Designing a nanobody against the toxin RelE

The target is the bacterial addiction module toxin RelE: MKYKKIIIQNNKELDRFFNKNKKYEDFIKYTINKNTINLIKEKPYKIKTCRGLKYEGKTIYEYKISYNKFLEWRVAYIYKDDEIIIFFISNIIIKNEFLKLLSNVRGVSK

The binder starts as this nanobody: EVQLVESGGGVVQPGGSLRLSCAASGFTSRIYVLYWYRQAAGIERELIASILSDGHIDYVDSVKGRFTISRDNSENTMYLQMNSLRAEDTGLYYCAKEVFENTPSGVLRLTQQYWGQGTLVTVSS

The site on RelE has a helical part, including D26, F27, K29, Y30, N33 and K34, and a strand from I6 to Q9, flanked by Y3, K4, K5 and N10. Other strands supply Y67 and E83. Residues are numbered sequentially along each chain, not by an antibody scheme.

Every structure, gain, loss and unchanged result here is computed rather than measured. Each trial edits the best design so far, called the template.

Problem: Trial 1 makes F100L in CDR3 of the starting nanobody, which has no reliable placement on RelE. Is the prediction a gain, a loss or no change?

Solution: Essentially no change, so the template stays. The variant's placement is also uncertain, leaving no contacts to interpret.

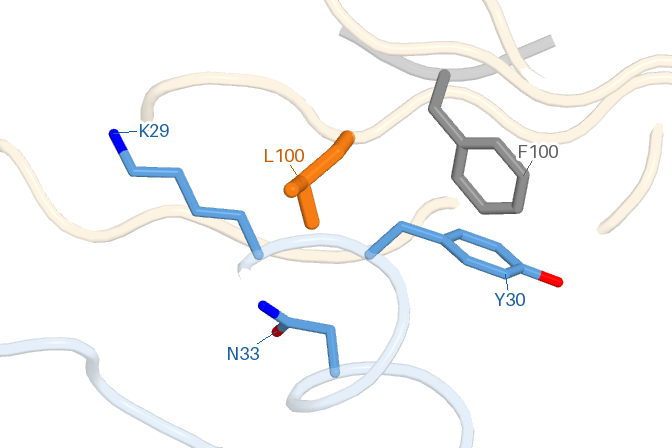
F100L beside target K29, Y30 and N33, with the old side chain gray, the new one orange and target residues blue. These views use one predicted model apiece and draw its polar contacts as dashes; the text counts only contacts that most of the models share.

Problem: Trial 2 changes three CDR3 residues whose contacts are unknown. If you try V107S/R109F/T111P, what outcome do you anticipate?

Solution: A predicted improvement, and this becomes the template. The binder's S107 forms a backbone-to-backbone hydrogen bond with target I8, and F109 rests against target N33, while P111 finds no steady partner. CDR3 seems to anchor along the target strand, though no single edit can take the credit.

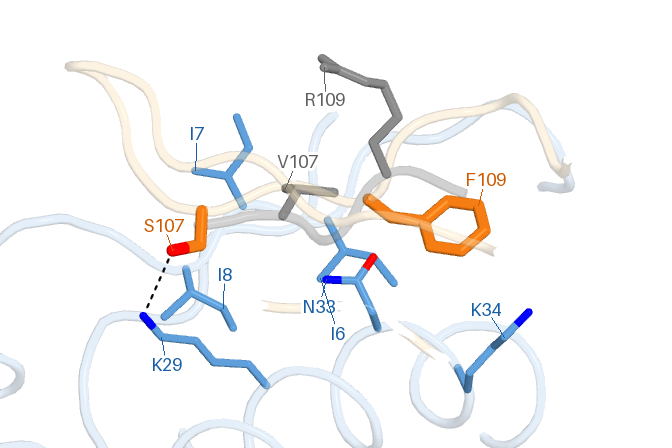
V107S and R109F with target I6 to I8, K29 and N33.

Problem: The binder's D54 lies against the like-charged target D26, S107 bonds to target I8, and F109 touches target N33. Might trial 3, D54H/S107L/F109N, be expected to bind more poorly?

Solution: Yes, far poorer binding is expected, and the variant cannot be placed reliably. Any relief of charge repulsion may be outweighed by disturbing the CDR3 anchor.

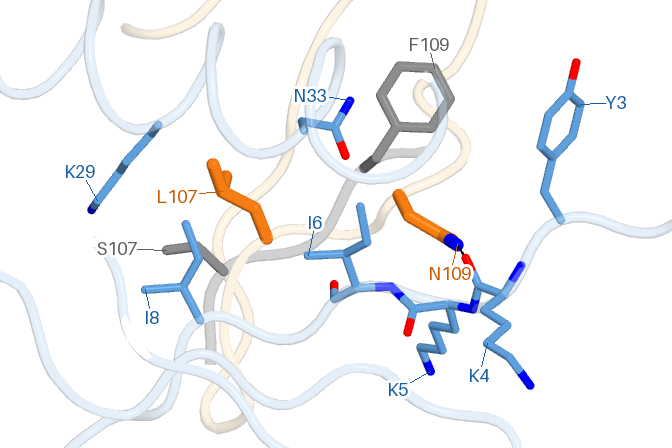
F109N and S107L with target I6, I8, K29 and N33.

Problem: In CDR2, L52 sits against target D26, F27 and Y30. In CDR3, L108 grazes target I6 and I7, and F109 meets target N33. Is trial 4, L52F/L108I/F109Y, predicted to be a stronger binder?

Solution: No, it is predicted to be much weaker. With no dependable complex to inspect, the three edits cannot be told apart.

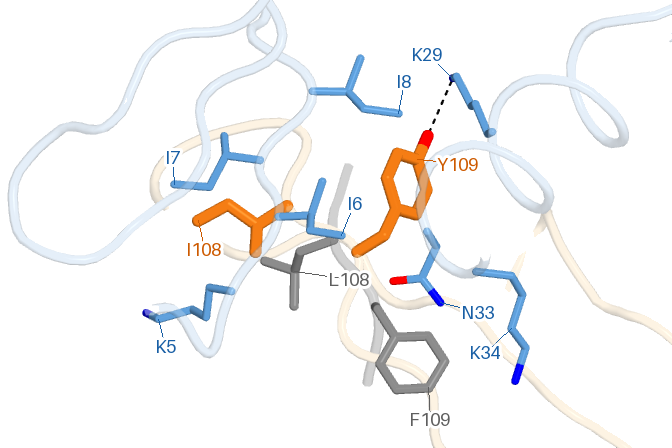
F109Y and L108I with target I6, I7, K29 and N33.

Problem: Trial 5 alters the binder's D54, beside target D26, along with E98, which has no steady partner, and L108, at the target strand. So if I introduce D54N/E98D/L108I, does predicted binding go down?

Solution: Yes, it drops, and the placement becomes uncertain. Removing the charge next to target D26 is not enough to make this combination work.

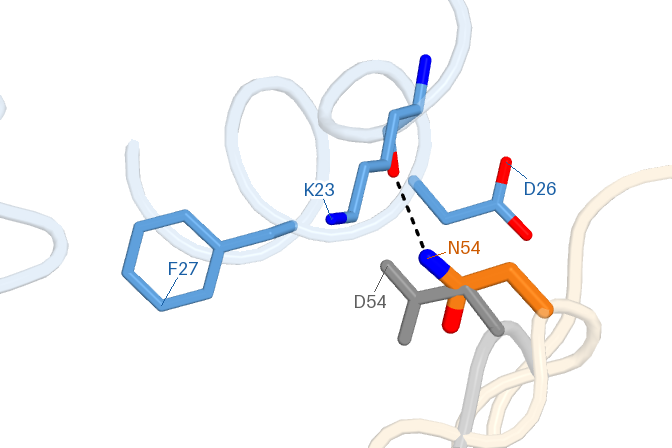
D54N with target K23, D26 and F27.

Problem: Trial 6 changes only the binder's L108, which brushes target I6 and I7. Gain, loss or no change from L108I?

Solution: A large predicted loss, with no settled placement. Isoleucine branches closer to the backbone than leucine, which may disturb CDR3 as this template holds it. The edit could also contribute to the losses in trials 4 and 5.

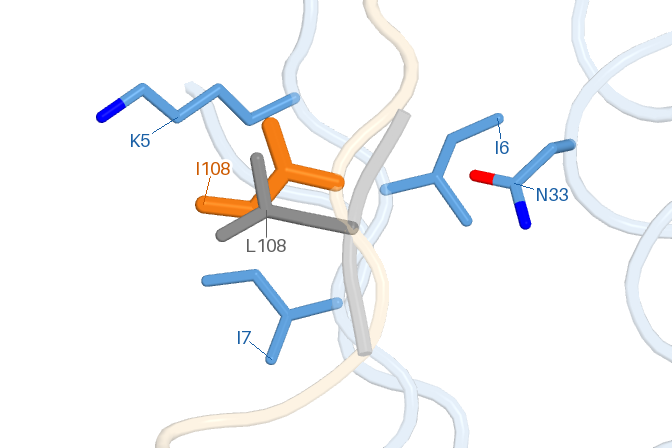
L108I with target K5, I6, I7 and N33.

Problem: The binder's L52 touches target D26, F27 and Y30, while N102 and L110 in CDR3 make no lasting contact. If you try L52F/N102Y/L110P as trial 7, what do you anticipate?

Solution: A steep predicted decline, without a trustworthy complex. Proline restricts the backbone and removes an amide hydrogen, so it may distort CDR3, but its effect is not isolated.

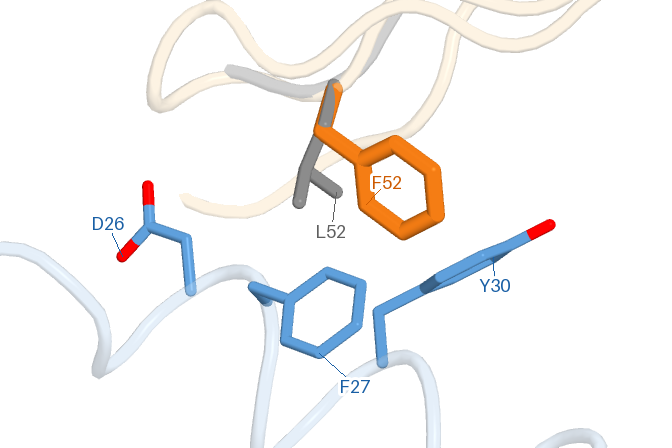
L52F, laid onto the earlier design's pose, with target D26, F27 and Y30.

Problem: Trial 8 replaces E98, at the base of CDR3, which has no consistent target contact. Might the E98H variant be expected to bind more poorly?

Solution: Yes, poorer binding is expected, and the placement is unclear. No lost contact explains this, although an acid may suit the lysine-bearing target helix better.

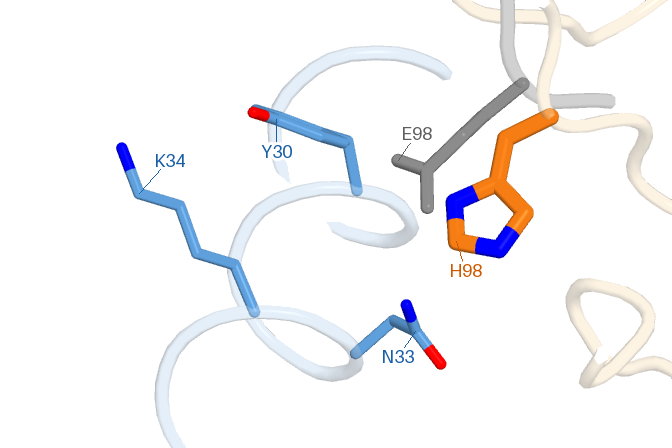
E98H with target Y30, N33 and K34.

Problem: In CDR1, I31 touches target D26. In CDR3, P104 has no steady partner and S107 bonds to target I8. Is trial 9, I31T/P104I/S107D, modelled as a stronger binder?

Solution: No, it is modelled as far weaker and cannot be placed with confidence. Aspartate may fit poorly at the strand pairing, though either other edit could be responsible.

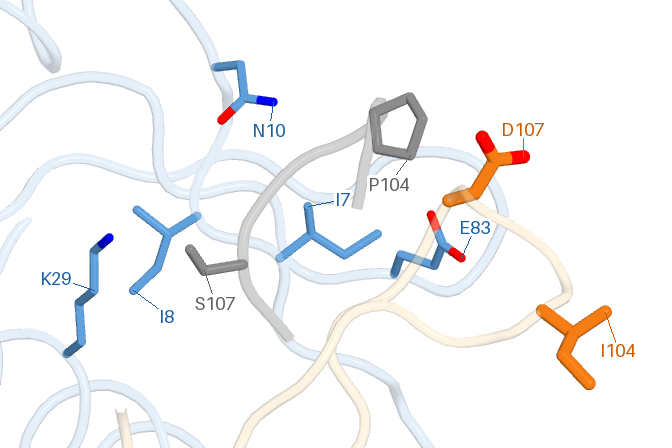
S107D and P104I, laid onto the earlier design's pose, with target I8, N10 and K29.

Problem: In CDR3, S105 lightly touches target I7 and Q9. So if I introduce S105R in trial 10, does predicted binding go down?

Solution: No, it holds about steady, and the trial 2 design remains the template. The arginine forms a salt bridge with target E83 but approaches the positive target K5, so attraction and repulsion may offset each other here.

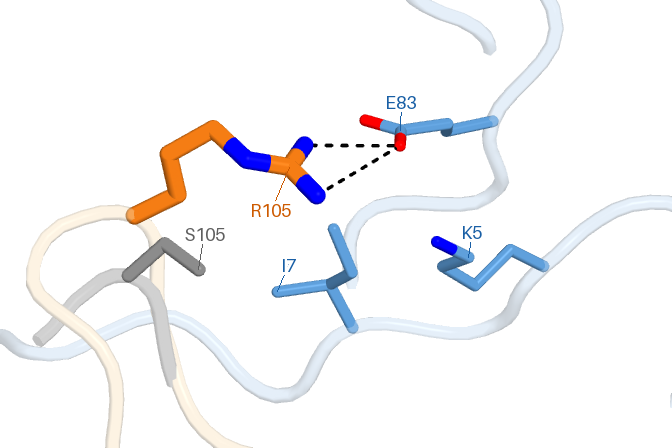
S105R with target K5, I7 and E83.

Problem: The binder's H56 in CDR2 rests on target F27, while Y32 in CDR1 and E98 lack steady contacts. Gain, loss or no change from Y32H/H56Y/E98D in trial 11?

Solution: A predicted gain, and all three edits carry forward. H32 hydrogen-bonds to target D26, Y56 reaches both target F27 and Y67, and D98 has no steady partner. Elsewhere, the binder's S50 and D58 hydrogen-bond to target Y30, while its I31 and D54 lose touch with target D26. A better partner for that acid and broader aromatic packing plausibly both help.

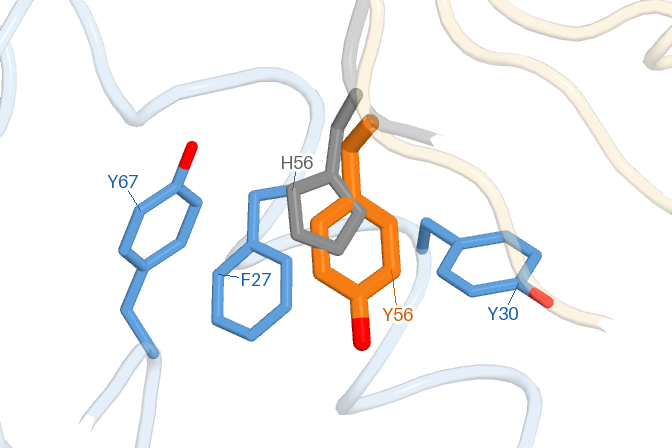
H56Y with target F27, Y30 and Y67.

Problem: In this template, the binder's I31 no longer has a regular target contact. If you try I31D as trial 12, what do you anticipate?

Solution: A large predicted decline, with no reliable placement. The contacts do not explain it, though an added acid may be unwelcome in the loop facing target D26.

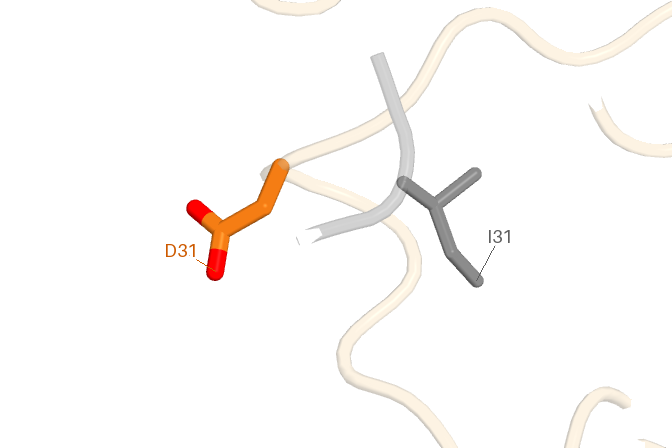
I31D, laid onto the earlier design's pose, with no target residue close enough to draw.

Problem: The binder's S105 now shares a backbone hydrogen bond with target N10, L108 lies against target I7, and L110 has no steady partner. Might trial 13, S105R/L108I/L110Y, be expected to bind more poorly?

Solution: No, it is expected to bind far better and becomes the template. R105 keeps the backbone bond and bridges to target E83, despite nearby target K5. I108 contacts target K5 and I7, and Y110 also lies against that lysine. The binder gains a backbone bond from F109 to target I6, a hydrogen bond from D98 to target N33 and contact between P111 and target K4, while D58 loses its bond to target Y30.

The longer strand pairing is a likely reason. On the earlier template, S105R alone is neutral and L108I alone very harmful, so L110Y, the trial 11 edits or their combination may change what CDR3 accepts.

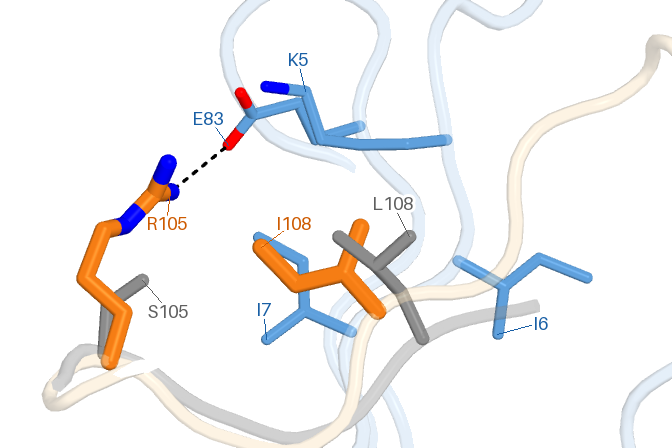
S105R and L108I with target K5, I6, I7 and E83.

Problem: Trial 14 changes only the binder's L52, still set against target D26, F27 and Y30. Is the L52F variant predicted to be a stronger binder?

Solution: Yes, it is predicted to be stronger, and the edit is kept. The ring touches the same three residues and may fill this aromatic patch better. Target K34 gains contact with the binder's Y35 and switches its salt bridge from binder D58 to D98, while the binder's R30 and S53 release target D26. The losses in trials 4 and 7 may therefore reflect the accompanying edits or the older template.

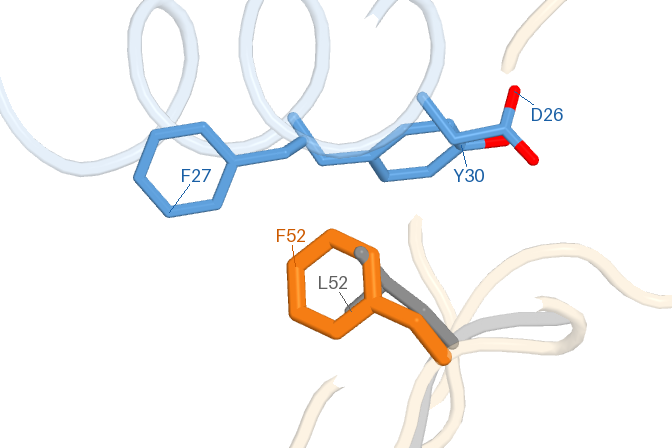
L52F with target D26, F27 and Y30.

Problem: Y35 in CDR1 now rests against target K34. So if I introduce Y35Q in trial 15, does predicted binding go down?

Solution: Yes, it drops sharply, and the complex becomes uncertain. Glutamine probably cannot replace the broad surface that the ring offers the lysine's carbon chain.

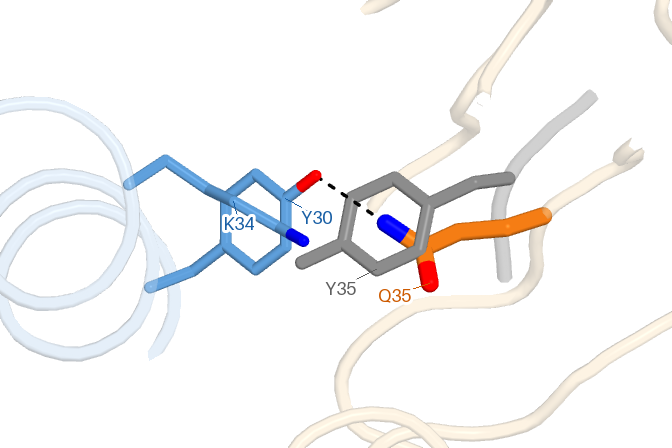
Y35Q with target Y30 and K34.

Problem: The backbones of binder P104 and R105 bond to target N10, and R105 also contacts target I7 and E83. The binder's S107 bonds to target I8 and K29. Gain, loss or no change from P104R/R105G/S107V in trial 16?

Solution: A predicted loss, so the template stays. The backbone bonds survive, but G105 gives up target I7 and E83, and V107 gives up target K29. The binder also loses D98's salt bridge and P111's contact, though L47 now meets target K34 and F109 meets target I8. Side chains thus appear to matter beyond the backbone pairing.

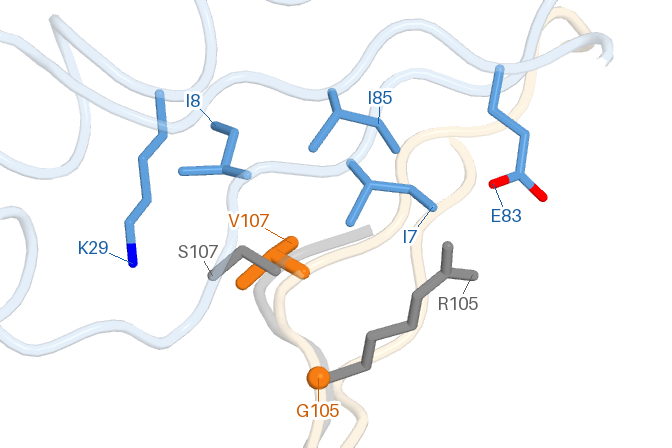
R105G and S107V with target I7, I8, K29 and E83.

The best design overall comes from trial 14 and is predicted to bind far better than the start, with a confidently modelled interface. It carries Y32H/L52F/H56Y/E98D/S105R/V107S/L108I/R109F/L110Y/T111P.

Its sequence is: EVQLVESGGGVVQPGGSLRLSCAASGFTSRIHVLYWYRQAAGIERELIASIFSDGYIDYVDSVKGRFTISRDNSENTMYLQMNSLRAEDTGLYYCAKDVFENTPRGSIFYPQQYWGQGTLVTVSS

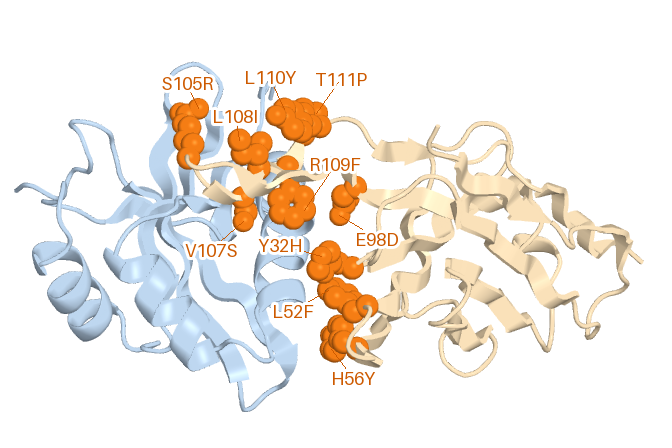
The whole final complex, with the target pale blue, the binder pale orange and side chains that differ from the start as orange spheres.

The predictions favor a binder whose CDR3 pairs with RelE's strand, using the backbones of positions 105, 107 and 109 to meet target N10, I8 and I6. The favored side chains are an arginine at 105 reaching target E83, a small hydroxyl at 107 for target K29, an aromatic at 109 against the helix, and isoleucine and tyrosine at 108 and 110 along target K5. These are supported as combinations, not individually.

On the helix, the predictions favor aromatics at binder positions 35, 52 and 56, covering target K34, Y30 and F27, with single edits supporting the first two. The binder's H32 pairs with target D26, and its D98 with target N33 and K34. The predictions disfavor aspartate at 31, glutamine at 35 and histidine at 98, as well as every tested combination that replaces S107 or F109. An edit that loses on one template, such as L108I, can still belong in a better design once its surroundings change.